Student: The target is a pentapeptide repeat-containing protein from Oscillatoriales: MADTTHLAILKQGVSVWNHWRKQNPEIQPDFKSADLRSAMLRLSSLKGLNLSQADLRQADLKGADLWEANLKGADLTDADLRGANLWGADLSQTQTFGANFQGTILTGACLLDWRIDSQTNFNHVLCRFIYCQANQQERFPLDPEVSFAPGDFVRWVQTI

The starting minibinder is: MKIEDLTPEERAKYKEQIRSFLLNPESAEEYLNEEDEFDDDDEEDLEAFDLFTALLEEVLAEDPIADEIASQLSGKEHMRLFFAWRRLNQ

In silico complex, binder last:
């Protein structure tokens, strides 16, 4: 259940939201199941937040900071994530049909059961490894000294 | 313009610019404007962003220090890198 007070602040605009985050660094907002369809979240500070099961269809997340965010089960259909930082994010069970991940940082993301289609854009994704289970479990590639070479993530995602 | 359309000299120049901004972020600040925005209806912005991300991918593959720095950038810092690079080459 999304926190209605914090959701209202987010909906006032990214500048208001980002300023509020700087003023309240110890507060951890919860946006579970939030309705964020078509939200204008460009460059928003969403690091570590719970966005599980959020409806983010057609949201503008370009350049958003989603470092270690919980997006489990979120709907990212047609969302624009170009340049977003998703390092360590939990993207398990997400719907990503038509989403644009071009130029995102996906290293360390959990991709268990995420759903992609032919319209999901992974061009130039920066991804050195992923996790196949929640809580940073089951790294792939398995050897921690081995990483995807440039282009390997895109080839790998096309096999699943 | 696509990465394969660059001469070796242009490619090396662009990659060094990106690497330098990553390693010395203060050097990028003079190219930044707080009004900078990405216009996804602008074909030139789309082409510039695609070229930038392709070049960045090569820089990170070649330079482990740059790669480590880039892995810790916020999304805002990542986009500011693109904006600075774009303005330097306008």
């Amino acid at each position: 259940m999304a926190d209605t007070t914090h959701l209202a602040i987010l909906k006032q605009g990214v500048s208001v939201w980002n300023h509020w985050r700087k003023q309240n660094p110890e507060i951890q907002p919860d946006f579970k199941s939030a309705d964020l369809r078509s939200a204008m979240l460009r460059l928003s500070s969403l690091k570590g937040l719970n966005l599980s099961q959020a409806d983010l269809r057609q949201a503008d997340l370009k350049g958003a900071d989603l470092w270690e965010a919980n997006l489990k089960g979120a709907d990212l259909t047609d969302a624009d994530l170009r340049g977003a930082n998703l390092w360590g994010a939990d993207l398990s069970q997400t719907q990503t049909f038509g989403a644009n991940f071009q130029g995102t940082i996906l290293t360390g993301a959990c991709l268990l059961d995420w759903r992609i289609d032919s319209q999901t854009n992974f061009n130039h994704v920066l991804c050195r490894f992923i996790y196949c289970q929640a809580n940073q479990q089951e790294r792939f590639p398995l050897d921690p000294e081995v990483s995807f070479a440039p282009g390997d993530f895109v080839r790998w995602v096309q096999t699943i | 313009m696509k990465i394969e359309d660059l001469t070796p000299e242009e490619r090396a120049k662009y990659k060094e610019q990106i690497r330098s901004f990553l390693l010395n972020p203060e050097s990028a600040e003079e190219y930044l404007n707080e009004e900078d925005e990405f216009d996804d209806d602008d074909e030139e912005d789309l082409e510039a962003f695609d070229l930038f991300t392709a070049l960045l991918e090569e820089v990170l593959a070649e330079d482990p220090i740059a790669d480590e720095i880039a892995s810790q950038l916020s999304g805002k810092e990542h986009m500011r890198l693109f904006f600075a690079w774009r303005r330097l080459n306008q």

Tutor: All structures and binding effects here are computed predictions, with no experimental measurements behind them.

Student: What does binder mutation L46->E do?

Tutor: L46, in helix 3, has no assignable contacts because the starting binder cannot be placed reliably. Predicted binding is stronger with glutamate, so this becomes the parent, the design to beat. E46 only grazes target R82, but their opposite charges may help orient the binder.

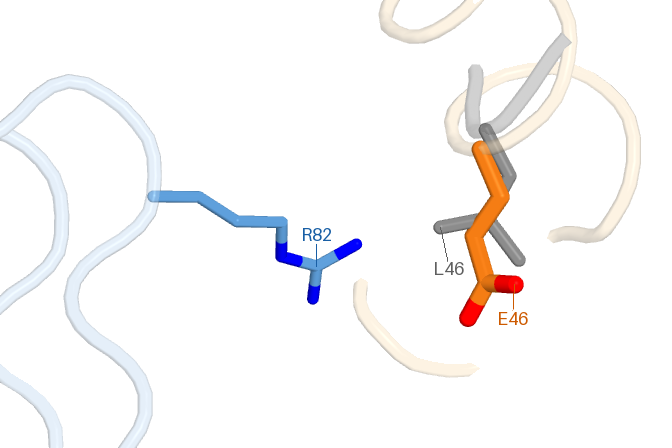
L46->E beside target R82, with old side chains gray, new ones orange and target residues blue. Only one of the repeated predictions is pictured each time, with dashes for its possible hydrogen bonds; the text follows the consensus of the predictions, so the two can differ.

Student: What about A61->V, further along helix 3?

Tutor: A61 rests against target P150. The mutation is predicted to be harmless but brings no gain, so the parent stays. Valine meets the same proline, apparently finding no use for its extra bulk.

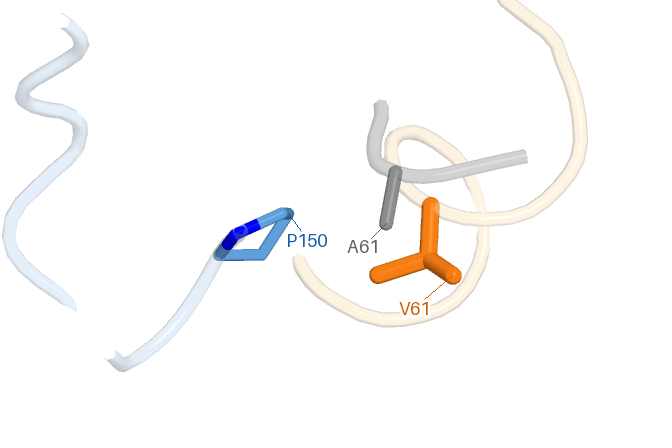
A61->V beside target P150.

Student: And F49->W?

Tutor: F49, also in helix 3, lies against target R82 and Q102. Tryptophan is computed to be favorable and is kept. It preserves those contacts, reaches target G83 and hydrogen-bonds to the Q102 backbone, while binder E57 settles against target H124. The larger ring and its NH donor, which phenylalanine lacks, probably explain the gain.

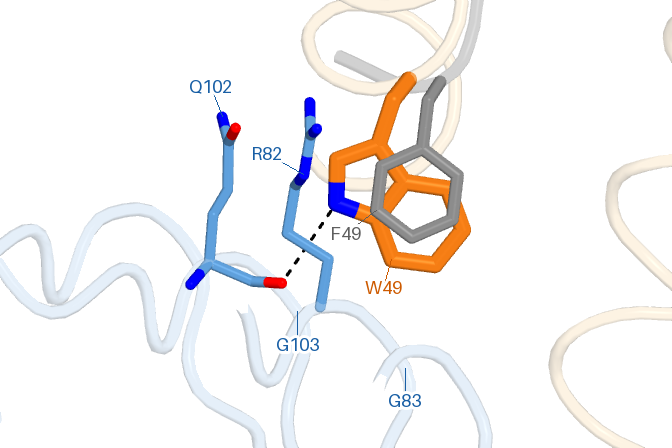
F49->W with target R82, G83, Q102 and G103.

Student: How do F38->E, A70->I, S74->I and K76->W fare together?

Tutor: Loop residue F38 hydrogen-bonds through its backbone to target R42, and K76 in helix 5 bonds backbone to backbone with target G63. A70 in helix 4 brushes target I105, and loop residue S74 skims target D65 and N85. The combination underperforms in silico and is dropped. I70 gains contact with target L126, and binder H78 bonds to target G103, but the R42 and G63 bonds vanish, as does E57's packing against H124. Those losses may outweigh the gains.

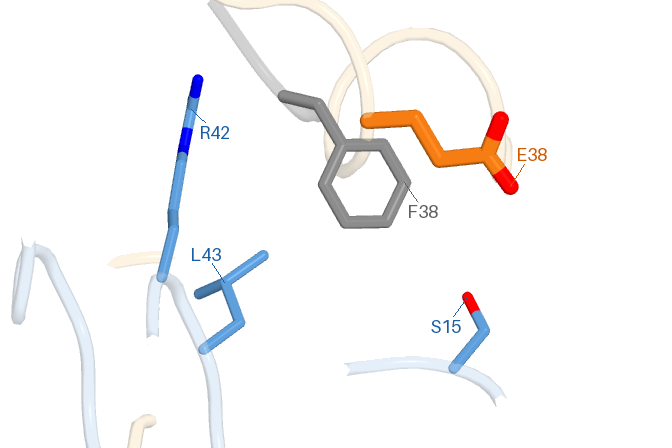
F38->E with target S15, R42 and L43.

Student: What happens with S71->N?

Tutor: S71, in helix 4, lightly touches target W87. The mutation is predicted to be helpful and joins the parent. Asparagine hydrogen-bonds to target T107 and lies against R128, probably because its amide reaches further than serine's hydroxyl.

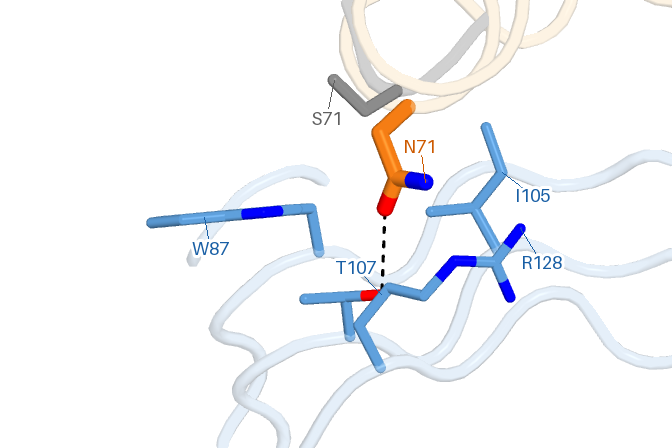
S71->N with target W87, I105, T107 and R128.

Student: And A54->I, L60->F and K76->R?

Tutor: In helix 3, A54 meets target H124 and L60 meets target L126, while K76 has its backbone bond to G63. Predicted binding is weaker, so none is kept. All these contacts persist, leaving the decline unexplained.

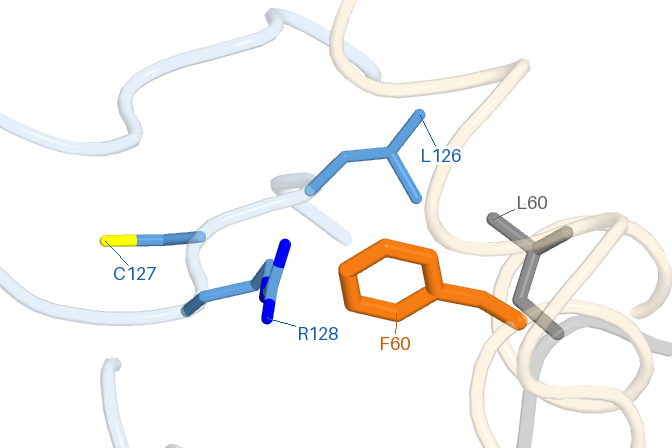
L60->F with target L126, C127 and R128.

Student: What comes of E57->Q, K76->E and M79->F?

Tutor: E57 in helix 3 touches and hydrogen-bonds to target H124. In helix 5, K76 bonds to target G63, and M79 contacts target L43 and G63. This set outperforms the parent in silico and replaces it. Q57 fits against target H124, L126 and P150 and bonds to the V125 backbone. F79 covers target K62, G63 and R82, although E76 loses the backbone bond. Binder T53, L56 and D67 also gain contacts. Broader packing may be responsible, but no single mutation can be credited.

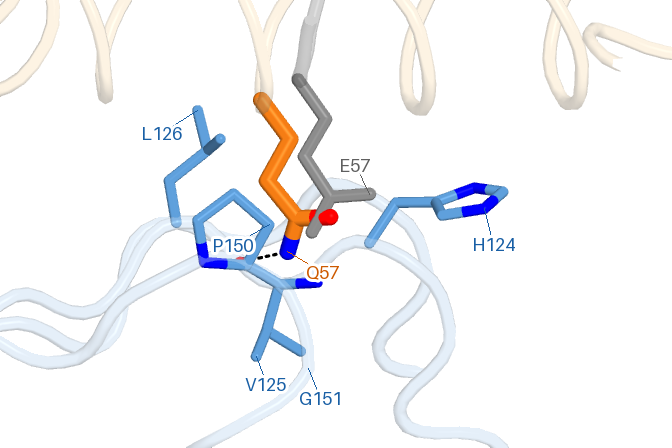
E57->Q with target H124, V125, L126 and P150.

Student: How about E37->Q, T53->S and E76->Y?

Tutor: Loop residue E37 forms a salt bridge with target R42. T53 in helix 3 contacts target G103 and bonds to H124, while E76 grazes target L43 and G63. The round is computed to be strongly unfavorable and is discarded. Y76 leans on L43 and binder D50 bonds to H124, but Q37 loses the bridge and S53 retains only packing against H124. Removing a charge and threonine's methyl group plausibly contributes.

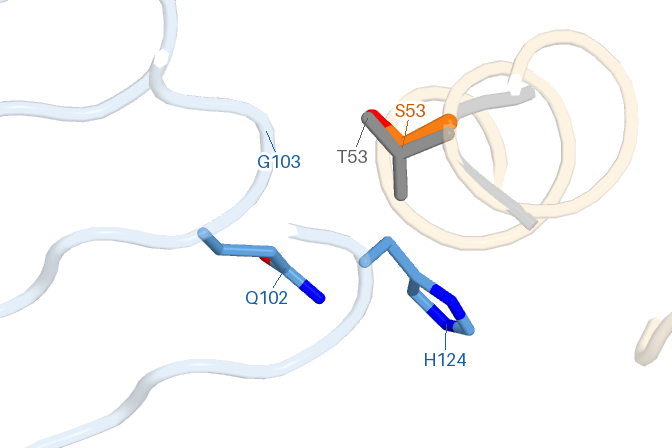
T53->S with target Q102, G103 and H124.

Student: And E46->R, D50->A and L60->Y, all in helix 3?

Tutor: E46 sits near target R82, D50 hydrogen-bonds to target Q102 and, through its backbone, H124, and L60 touches target L126. Predicted binding is far weaker, and the parent stands. The variant has no reliable placement. Repulsion from R82 and loss of aspartate's hydrogen bond are possible causes.

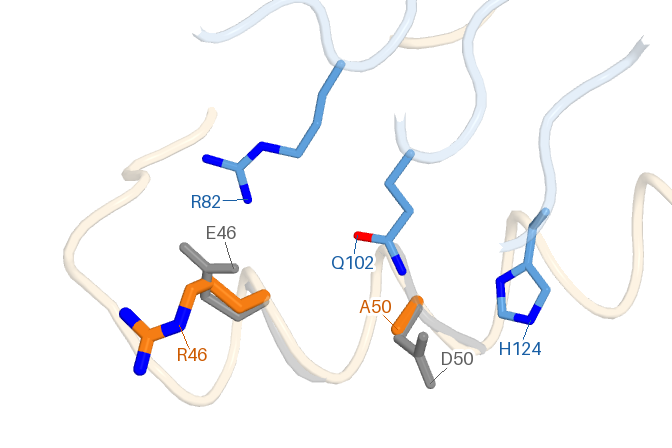
D50->A and E46->R, overlaid on the parent's pose, with target R82, Q102 and H124.

Student: What does G75->L do alone?

Tutor: G75, in helix 5, skims target L43, G63 and G83. Leucine is predicted to be very harmful and is rejected. No dependable pose remains, suggesting that this close approach leaves no room for a bulky side chain.

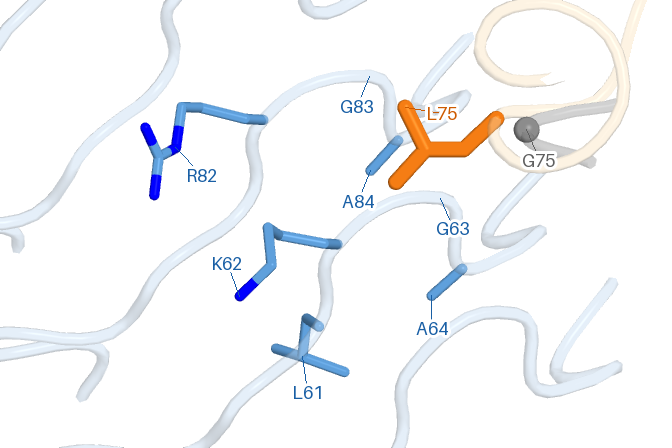
G75->L, overlaid on the parent's pose, with target K62, G63, R82 and G83.

Student: What about I3->Y, K13->E, Y14->K and E43->P?

Tutor: I3 is in a loop, K13 and Y14 in helix 1, and E43 in helix 3, all without steady target contact. The set is computed to be favorable and is carried forward. The replacements make no lasting contact either, so the interface does not explain the gain.

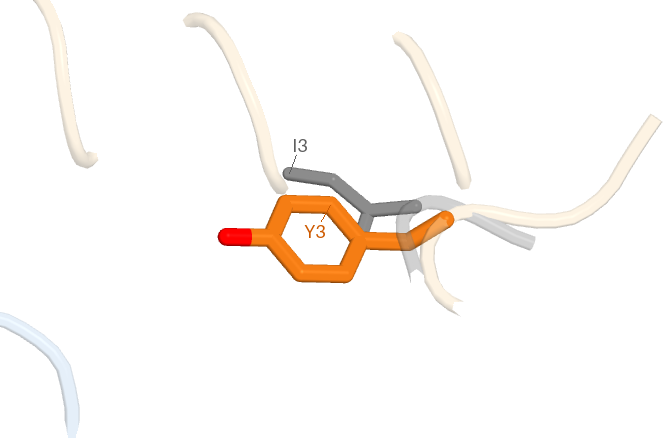
I3->Y, with no target residue close enough to draw.

Student: And Q57->E, N71->H and H78->M?

Tutor: Q57 contacts target H124, V125, L126 and P150. N71 now lies against target W87 and bonds through its backbone to N85, while H78 in helix 5 bonds to the target G83 backbone. Predicted binding is essentially unchanged, so the parent stays. E57 bonds to target H124 and G151, and H71 to target T107, but M78 loses its bond, and binder D50, T53 and D67 lose contacts. Gains and losses may cancel.

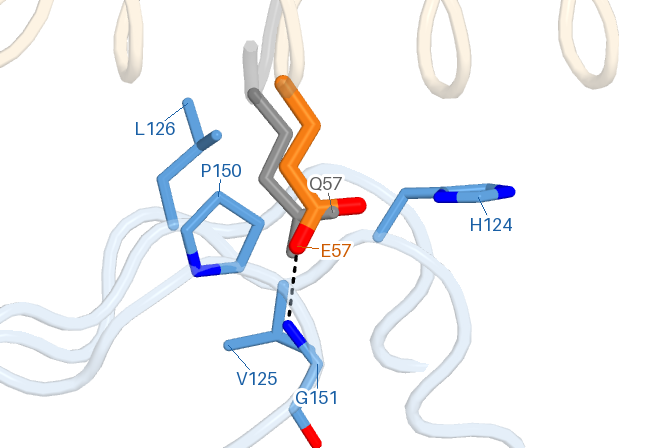
Q57->E with target H124, V125, L126, P150 and G151.

Student: How does F38->Y fare?

Tutor: Besides its backbone bond to target R42, F38 now rests on target K62 and R82. Tyrosine is computed to be neutral and is not adopted. It keeps those contacts and adds a hydrogen bond to R82, which perhaps merely replaces bonding to water.

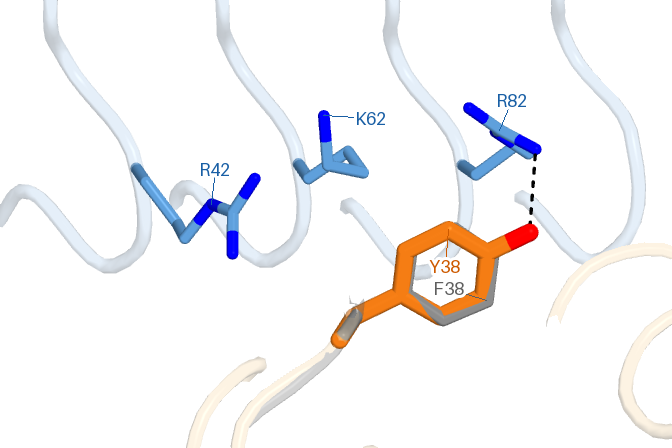
F38->Y with target R42, K62 and R82.

Student: And E46->Y?

Tutor: E46 still only brushes target R82. Tyrosine underperforms badly in silico, so glutamate stays. Y46 presses against R82, but binder D40 loses its salt bridge there and F38 loses contact with target K62. As with leucine and arginine at this position, the missing negative charge may matter.

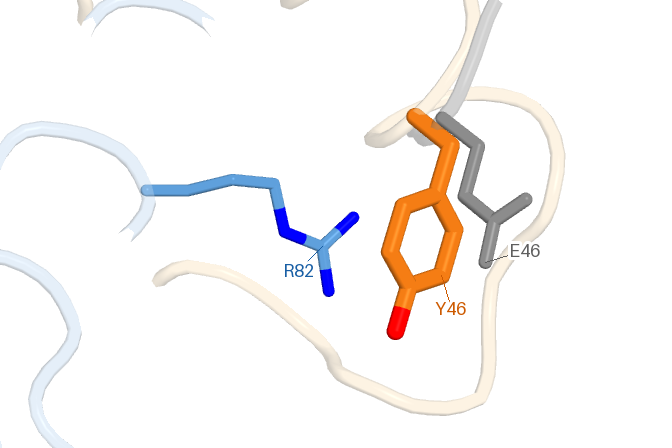
E46->Y beside target R82.

Student: What about D67->S, E68->D and H78->M?

Tutor: In helix 4, D67 forms a salt bridge with target R128, while E68 has no steady partner. H78 bonds to the target G83 backbone. The combination is predicted to be helpful and is kept. D68 takes over the bridge as S67 recedes, M78 grazes target G83, I105 and L126, and binder A54 gains a backbone bond to target H124. The relocated charge may suit R128 better, though its effect is not isolated.

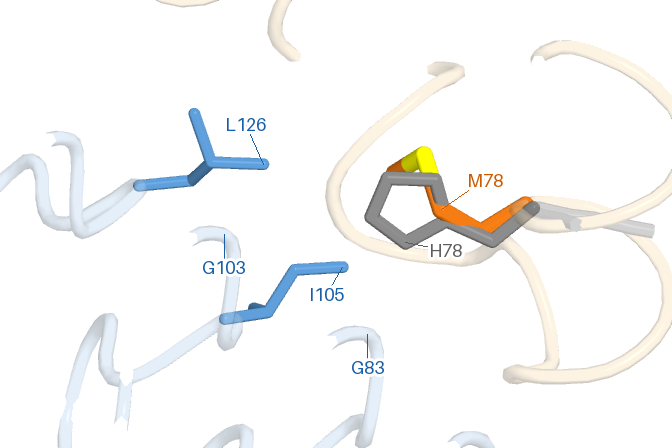
H78->M with target G83, G103, I105 and L126.

Student: Which design is best overall?

Tutor: That last parent, with a confidently modelled interface and far stronger predicted binding than the start: MKYEDLTPEERAEKKEQIRSFLLNPESAEEYLNEEDEFDDDDPEDEEAWDLFTALLQEVLAEDPIASDIANQLSGEEMFRLFFAWRRLNQ

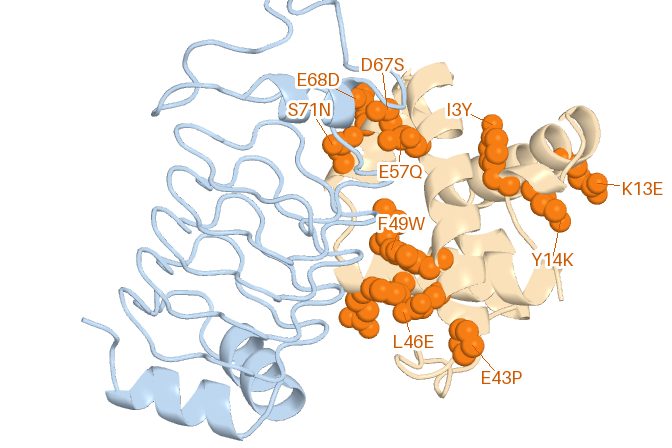
The final complex, with the target pale blue, the binder pale orange and side chains that differ from the start as orange spheres.

Student: What does this target want from a binder?

Tutor: The predictions favor helix 3 lying across the target's loops. Binder W49 supplies a large ring with a hydrogen-bond donor at target R82, G83 and Q102. Polar D50, T53 and Q57 bond to target Q102, H124 and V125, while nonpolar L56, L60 and A61 cover target L126 and P150. Binder N71 offers an amide to target T107, and aromatic F38 and F79 lie against target K62 and R82.

They also favor acidic side chains facing positive charges: binder D40 at target R42, K62 and R82, E46 near R82, and D68 at target R128. They argue against bulk at binder position 75 and against removing the charge at 46. Less certainly, since those mutations come in groups, they discourage giving up binder E37, F38, D50 or T53.